Interviewer: The target is the Arm DNA-binding domain-containing protein from Bacteroides fragilis: MANLFITIVPTKKMLNGKHKVRIAVSHNLATRYIPTNIIIDAENEFKNGKVVKRPDKDILNARLKKIYDMYYERCMKIEYANTLTCTQLIKYCIFAESR

The starting antibody Fv, numbered sequentially along each chain, is: VH: QVQLQESGPGLVKPSETLSLTCTVSGGPILGYGVSWGWIRQPPGKGLEWIGSIDDSRTAYYNPSLKSRVTISVDTSKNQFSLKMNSMTAADTAVYYCARMQYLFVFSEDIESYFAFAYWGQGTLVTVSS VL: QSALTQPPSVSGAPGQRVAISCTGSSADVGAGGDVHWYQQLPRTAPKLLIYGTSNRPSGVPDRFSGSQSGTSASLVITGLQPEDEADYFCQSSDDYFRYSVFGTGTKVTVL

The predicted pose of the binder on its target:
């Protein structure tokens, strides 16, 4: 069973210092990070799986939950997921609608 | 495969409103990670982004054009549209619709880029008396 | 209105190497530095050529390559072919990937 959580990866900050919020996927002893379209201005605007310290945080967290739920539902529908690498699982979750 | 086709009048009188429609085939118009744009090119000149509309139906416009541009989506017809008021001779151009989408690269980490991957053929709009 | 700066034209003989620069102001090159390139053959629509600075879509020959250093990006064509004669545009987005800006365009002429 894949584990999903919302995070940032501080070592992957954008050239302008901002951060993409990402969906981490842990599966078969690997963890990889799916970028989202949610951008925060600094590392301290993210804590304990949530956007914090900005006026639009509730809107951003609601959008992040929708993205998380979309990937979670796609990942949980995969039969024989144990036979897939983390990358193979993630490709299915990203491209499921186009199949 | 996704295909886009612009439609609308080729001739518009000065001060009138341009109305263009882009018909999308090969995929639904609203979906996560997709945005739809209008780009124009005056004869012999470069590309100018007019605006885009995202999967939440939020439109963003080139600040220089924002006061006279509206972009909208009609999901029942799988179309998005451009309206541009107060046309002048300077607005004569080929108008393109395009699909902006995530393009993923799978390396040590997963990266995503957001680019105009599909374009319509373009339609010439001439503003003349 | 903002635009990314490109040279107006470059030229080369078949087989040669040409390079096209794309430079933005700090306000225009804000979307994490990602630069995309489009090829526009005569009387045709633009076509995505390079995305995310250096990635080629399927079907784009490997003689096309891209790179970036600081706020400047470069498209390089090696082994120049007559069919490469076209206009080339770079493009970037703002910090939140909402707004887009195109380069001024470069005409490549094959001698």
């Amino acid at each position: 069973m894949a584990n999903l959580f919302i995070t940032i990866v501080p070592t992957k900050k954008m050239l302008n210092g901002k951060h993409k919020v990402r969906i981490a996927v842990s599966h078969n002893l690997a963890t990889r990070y799916i970028p989202t379209n949610i951008i925060i201005d600094a590392e301290n605007e993210f804590k304990n799986g949530k956007v914090v310290k900005r006026p639009d945080k509730d809107i951003l967290n609601a959008r992040l939950k929708k993205i998380y739920d979309m990937y979670y539902e796609r990942c949980m529908k995969i039969e024989y997921a144990n036979t897939l690498t983390c990358t193979q699982l993630i490709k299915y979750c990203i491209f499921a609608e186009s199949r | 495969q996704v295909q886009l086709q612009e439609s609308g009048p080729g001739l518009v009188k000065p001060s009138e409103t341009l109305s263009l429609t882009c018909t999308v085939s090969g995929g639904p118009i609203l979906g996560y990670g997709v945005s739809w744009g209008w780009i124009r090119q005056p004869p012999g000149k470069g590309l100018e982004w007019i605006g885009s509309i995202d999967d939440s139906r939020t439109a963003y416009y080139n600040p220089s054009l924002k006061s006279r541009v509206t972009i909208s989506v009609d999901t029942s017809k799988n179309q998005f549209s451009l309206k541009m008021n107060s046309m002048t001779a300077a607005d004569t151009a080929v108008y393109y619709c395009a699909r902006m989408q995530y393009l993923f690269v799978f390396s040590e980490d997963i990266e995503s880029y957001f680019a105009f991957a599909y374009w319509g053929q373009g339609t010439l709009v001439t503003v003349s008396s | 209105q903002s635009a990314l700066t490109q040279p107006p034209s470059v030229s080369g003989a078949p087989g040669q190497r040409v390079a096209i620069s794309c430079t933005g102001s700090s306000a225009d090159v804000g979307a994490g530095g990602d630069v995309h390139w489009y090829q526009q053959l005569p009387r045709t629509a633009p076509k995505l050529l390079i995305y995310g600075t250096s990635n080629r879509p399927s079907g784009v020959p490997d003689r096309f390559s891209g790179s970036q250093s600081g706020t400047s990006a470069s498209l390089v064509i090696t082994g120049l072919q007559p069919e490469d004669e076209a206009d080339y545009f770079c493009q970037s987005s703002d910090d939140y990937f909402r707004y887009s800006v195109f380069g001024t365009g470069t005409k490549v002429t094959v001698l």

Designer: All structures and outcomes here are computed predictions, with nothing measured in an assay.

Interviewer: What comes of heavy-chain G31→R + S56→Y + F114→Y?

Designer: The modelled interaction gets stronger, and this design becomes the parent. None of the old residues holds a steady target contact. Now Y56 in CDR-H2 rests against target R63, Y114 in CDR-H3 hydrogen-bonds to target N37, plausibly through its added hydroxyl, and R31 in CDR-H1 grazes target E97. Some CDR-H3 contacts with target R32 disappear. No single replacement can take the credit.

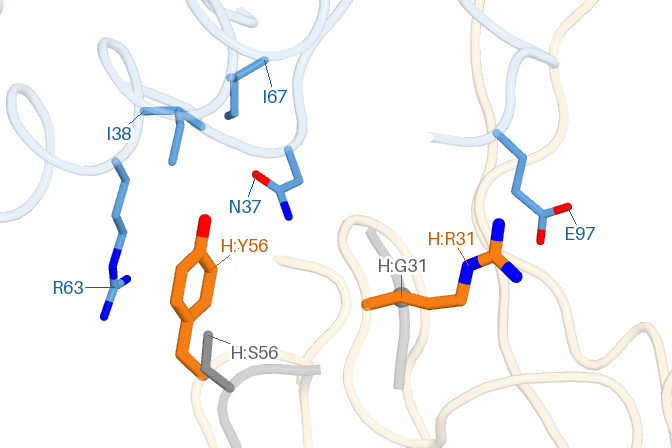
Heavy-chain S56→Y and G31→R near target N37, R63 and E97, with old side chains gray, new ones orange and target residues blue. Here and below, any dashes link polar atoms that lie close in one sampled model; only those that persist from model to model count as bonds in the text.

Interviewer: And heavy-chain E108→D, in CDR-H3?

Designer: It scores level with the parent, which stays. Both acids only skim target R32, so side-chain length seems to matter little.

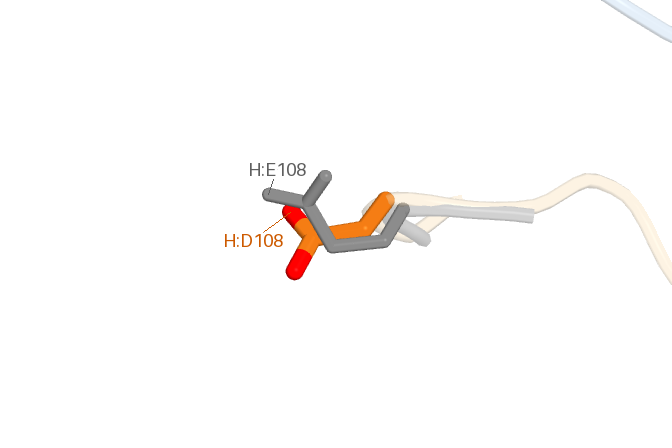
Heavy-chain E108→D, with no target residue near enough to draw.

Interviewer: What about heavy-chain Y32→I plus light-chain A31→T + G33→D?

Designer: The modelled interaction is essentially unchanged, so none is kept. Heavy-chain Y32 hydrogen-bonds to the target's N37 backbone and lies against N37, I67 and M70. Isoleucine cannot make that bond and contacts K66 and M70. In CDR-L1, T31 stays peripheral while D33 settles against target L15. New contacts, including a salt bridge from heavy-chain D54 to target R63, may offset the losses.

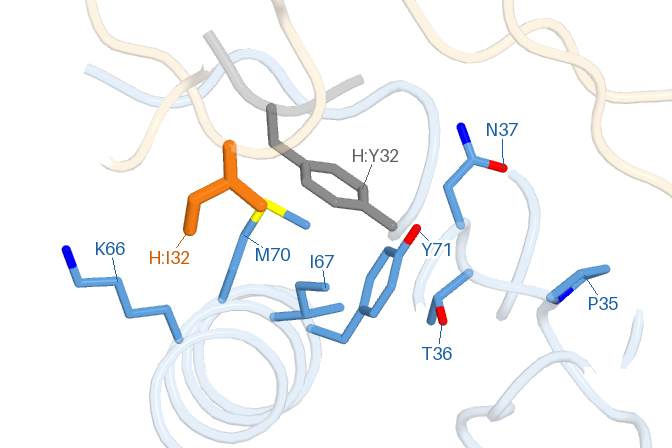
Heavy-chain Y32→I beside target N37, K66, I67 and M70.

Interviewer: Light-chain G30→S?

Designer: It scores about the same and is set aside. This CDR-L1 glycine only brushes target L15, and serine makes no lasting contact, so little seems at stake.

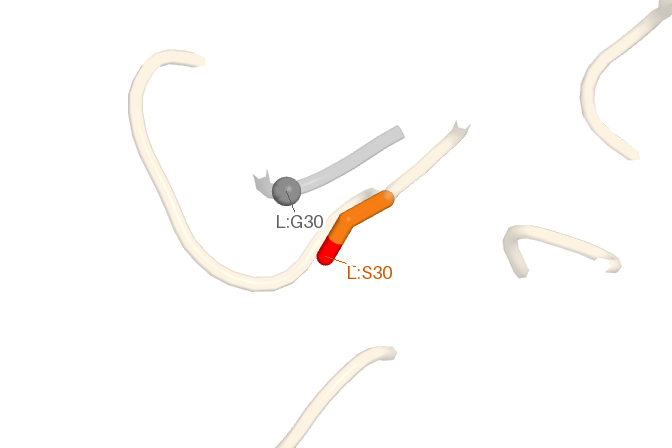
Light-chain G30→S, with no target residue in drawing range.

Interviewer: How does heavy-chain R31→K fare?

Designer: It is computed to be neutral, and arginine stays. Lysine turns a glancing contact with target E97 into a salt bridge. Water competes for exposed charges, which may explain why the pairing adds nothing evident.

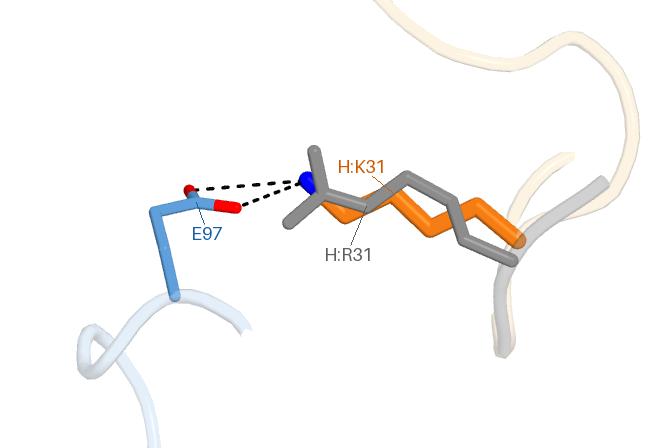
Heavy-chain R31→K beside target E97.

Interviewer: Take heavy-chain Y32→W + G33→L plus light-chain Y96→L.

Designer: That scores below the parent and is dropped. Heavy-chain W32 gives up target N37 and I67, contacting K66 and M70, while its neighbor L33 moves from the fringe of N37 onto M70. In CDR-L3, L96 trades tyrosine's contact with target I39 and hydrogen bond to D41 for L60. Lost bonding around N37 could contribute, but the design with heavy-chain I32 loses that too without penalty.

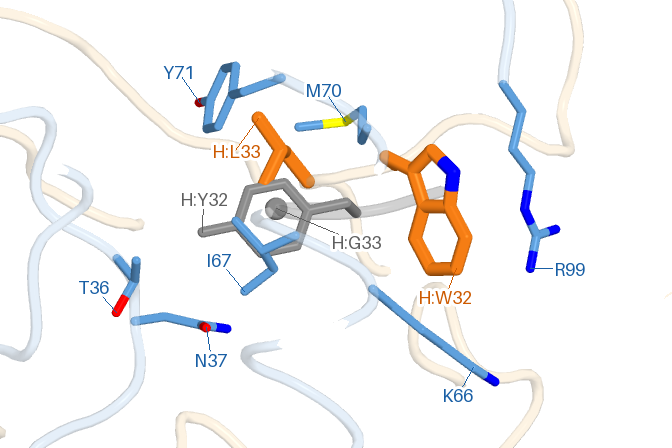
Heavy-chain Y32→W and G33→L near target N37, K66, I67 and M70.

Interviewer: What happens with heavy-chain F104→I + I110→H plus light-chain Y96→I?

Designer: The modelled interaction gets much weaker, so the parent stands. In CDR-H3, I104 keeps target I94 but loses I34, and the more polar H110 leaves P35 and I90, retaining a backbone hydrogen bond to R22. Light-chain I96 loses target D41 and hardly reaches I39. Thinner hydrophobic contact is a likely cause, though the shares cannot be separated.

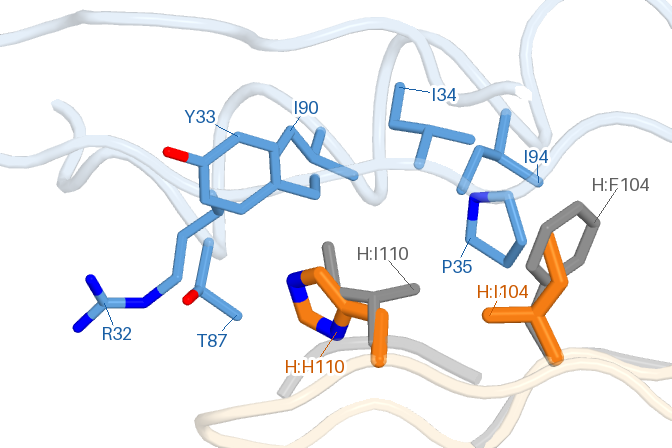
Heavy-chain I110→H and F104→I by target I34, P35, I90 and I94.

Interviewer: And heavy-chain S112→R plus light-chain G30→H + G32→D?

Designer: The combination is computed to be unfavorable and is not kept. R112, in CDR-H3, stays against target P35 but swaps a backbone hydrogen bond with K20 for a bond to the T36 backbone. Light-chain H30 skims target M14, while D32, formerly a marginal glycine, meets M14 and bonds to the L15 backbone. These contacts don't clearly explain the decline.

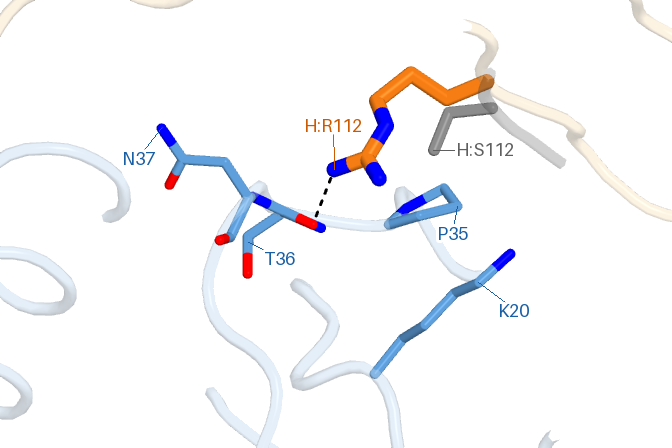
Heavy-chain S112→R near target K20, P35 and T36.

Interviewer: What of heavy-chain F106→K + S112→A plus light-chain Y96→W?

Designer: It scores far below the parent and is discarded. F106, in CDR-H3, lies against K91, I94 and F95 on a target helix, whereas lysine finds no stable contact. A112 keeps the backbone bond to target K20 but loses P35. Light-chain W96 holds target I39, bonds to its backbone and exchanges D41 for D56. I suspect the charge replacing a ring on a largely hydrophobic patch, but it isn't isolated.

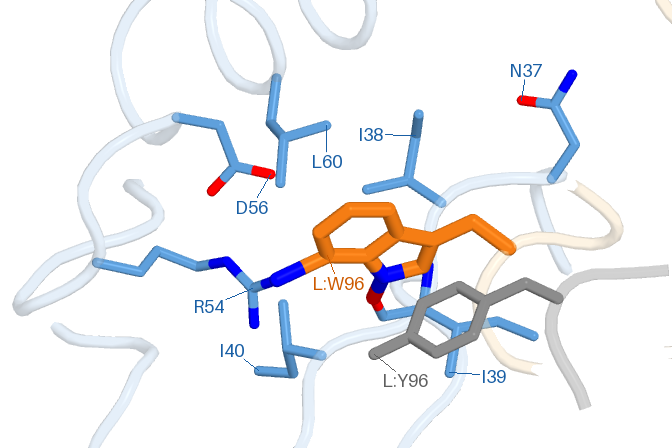
Light-chain Y96→W near target I39 and D56.

Interviewer: Heavy-chain Y56→H + Y114→N plus light-chain F97→H?

Designer: The modelled interaction holds steady, and the parent remains. H56 still rests against target R63, but N114 loses the hydrogen bond to N37, and H97 in CDR-L3 lets go of I39. Those lost contacts appear dispensable in this combination.

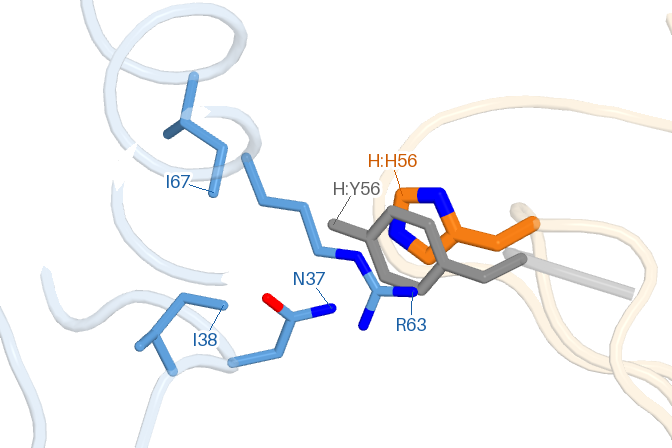
Heavy-chain Y56→H beside target R63.

Interviewer: What does heavy-chain I110→W do?

Designer: The modelled interaction gets weaker, so isoleucine stays. Tryptophan spreads across target T87, I90, K91, I94 and F95, but abandons P35 and the backbone bond to R22. Meanwhile heavy-chain F106 loses target K91 and I94. The bulky ring appears to displace a neighbor that already covers this helix.

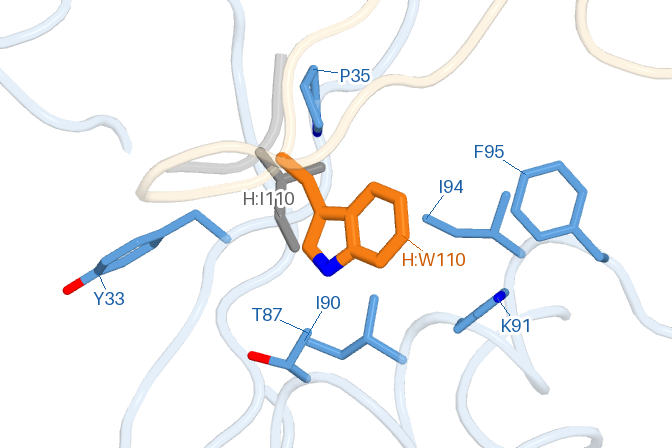
Heavy-chain I110→W near target P35, T87, I90, K91, I94 and F95.

Interviewer: And light-chain Y96→F?

Designer: It scores on a par with the parent and isn't adopted. The ring still contacts target I39, while the hydrogen bond to D41 goes with the hydroxyl. That bond apparently contributes little.

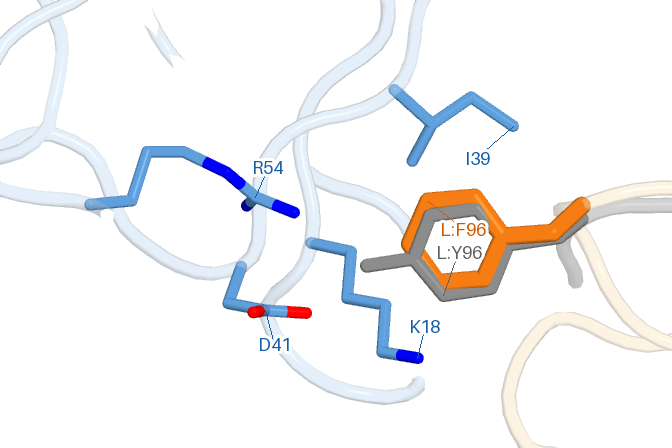
Light-chain Y96→F beside target I39 and D41.

Interviewer: How about heavy-chain Y32→K plus light-chain A31→Q + G32→E?

Designer: This is computed to be strongly unfavorable, and the parent stays. Heavy-chain K32 loses target N37 and I67 and sits by M70 and K66, an awkward place for a positive charge. Light-chain Q31 draws closer to target N16, and E32 grazes L15. Isoleucine at heavy-chain 32 makes similar contacts without a decline, so the charge may matter. However, both designs with an acid at light-chain 32 score lower, leaving that a suspect too.

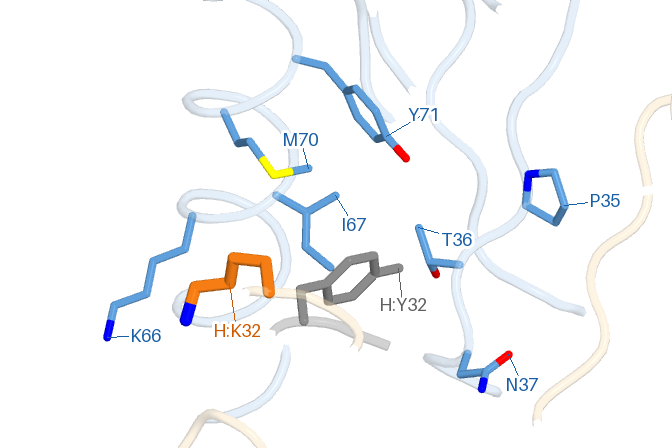
Heavy-chain Y32→K near target N37, K66, I67 and M70.

Interviewer: What follows from heavy-chain Y102→Q, in CDR-H3?

Designer: It scores above the parent and takes its place. Tyrosine lies against target T36 and N37 and bonds to their backbone. Glutamine bonds to the P35 backbone instead, and heavy-chain I110 regains contact with target R32. A slimmer, flexible amide may suit this stretch of backbone and let the loop seat better.

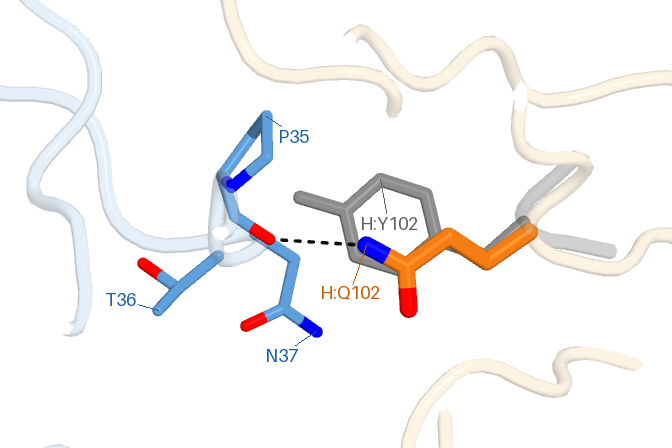
Heavy-chain Y102→Q beside target P35, T36 and N37.

Interviewer: Light-chain D95→H, in CDR-L3?

Designer: The modelled interaction is comparable to the new parent's, so aspartate stays. Histidine preserves the hydrogen bond to target N16 and the contact with K18, and nestles closer to N16. Hydrogen bonding may be enough here without a negative charge.

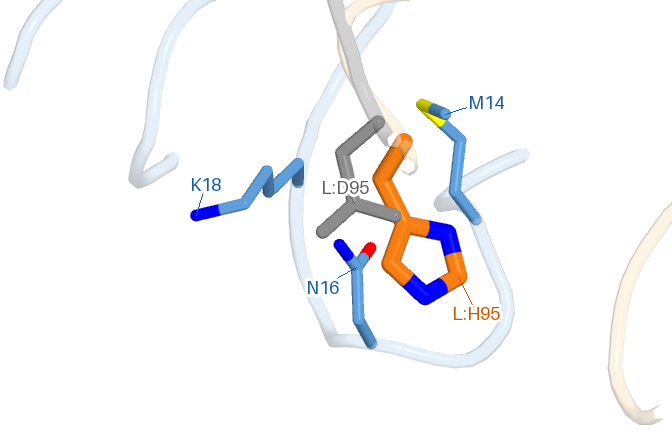
Light-chain D95→H near target N16 and K18.

Interviewer: And heavy-chain I29→L + E108→D plus light-chain Y96→K?

Designer: It scores much like the parent, and none carries forward. Heavy-chain 29, in CDR-H1, has no steady target contact either way, and D108 loses a backbone bond to target R32. Light-chain K96 gives up tyrosine's contacts with target K18, I39 and D41 and sits near the positive K18 and R54. The contacts don't explain why this goes unpenalized.

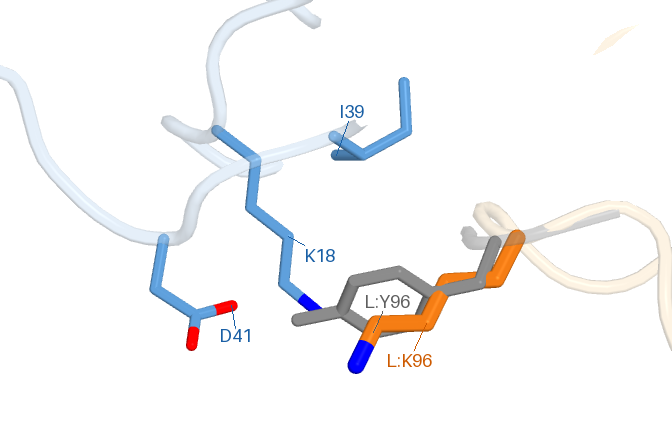
Light-chain Y96→K near target K18, I39 and D41.

Interviewer: What about light-chain Y96→R?

Designer: It is computed to be neutral, so tyrosine remains. Arginine contacts target I39, bonds to its backbone and forms a salt bridge with D41. Repulsion from target K18 and R54 may cancel any gain.

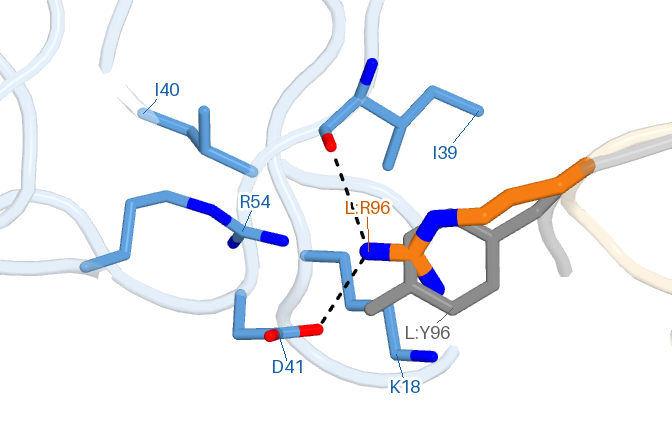
Light-chain Y96→R among target K18, I39, D41 and R54.

Interviewer: Which design comes out best overall?

Designer: The one with heavy-chain G31→R + S56→Y + Y102→Q + F114→Y and the original light chain. It scores above the start, and its interface is predicted with confidence: VH: QVQLQESGPGLVKPSETLSLTCTVSGGPILRYGVSWGWIRQPPGKGLEWIGSIDDYRTAYYNPSLKSRVTISVDTSKNQFSLKMNSMTAADTAVYYCARMQQLFVFSEDIESYYAFAYWGQGTLVTVSS VL: QSALTQPPSVSGAPGQRVAISCTGSSADVGAGGDVHWYQQLPRTAPKLLIYGTSNRPSGVPDRFSGSQSGTSASLVITGLQPEDEADYFCQSSDDYFRYSVFGTGTKVTVL

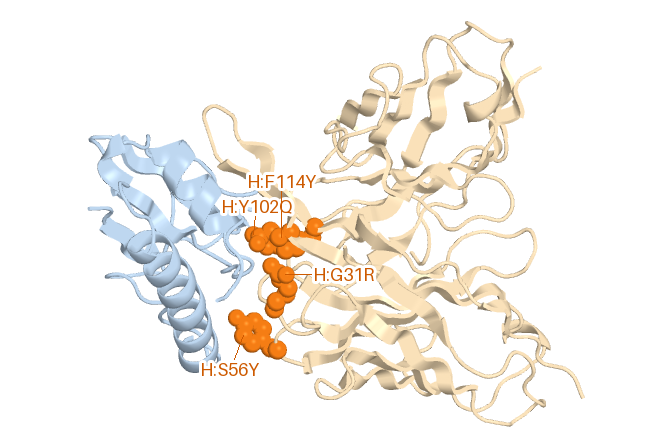
The whole final complex, with the target pale blue, the binder pale orange and side chains that differ from the start as orange spheres.

Interviewer: So what does this target want from a binder?

Designer: The predictions favor a hydrophobic center supplied by CDR-H3: heavy-chain F104 against target I34 and I94, F106 against K91, I94 and F95, and a moderately sized I110 against R32, P35 and I90. Beside it, they favor glutamine over tyrosine at heavy-chain 102, bonding to the target's P35 backbone, the only gain traced to a single replacement.

Around that center, the best design sets heavy-chain Y32 against target N37, I67 and M70, Y56 against R63, and a small S112 against P35. Acidic heavy-chain D109 and E111 pair with target K12, K20 and R22, though neither is varied. Light-chain 95 and 96 tolerate different chemistries, and added salt bridges at the rim bring no clear predicted gain.

The clearest thing to avoid is tryptophan at heavy-chain 110. On evidence from combined replacements only, the predictions also discourage shrinking heavy-chain F104, placing polar or charged residues at heavy-chain 106 or 110, lysine at heavy-chain 32, and acids at light-chain 32.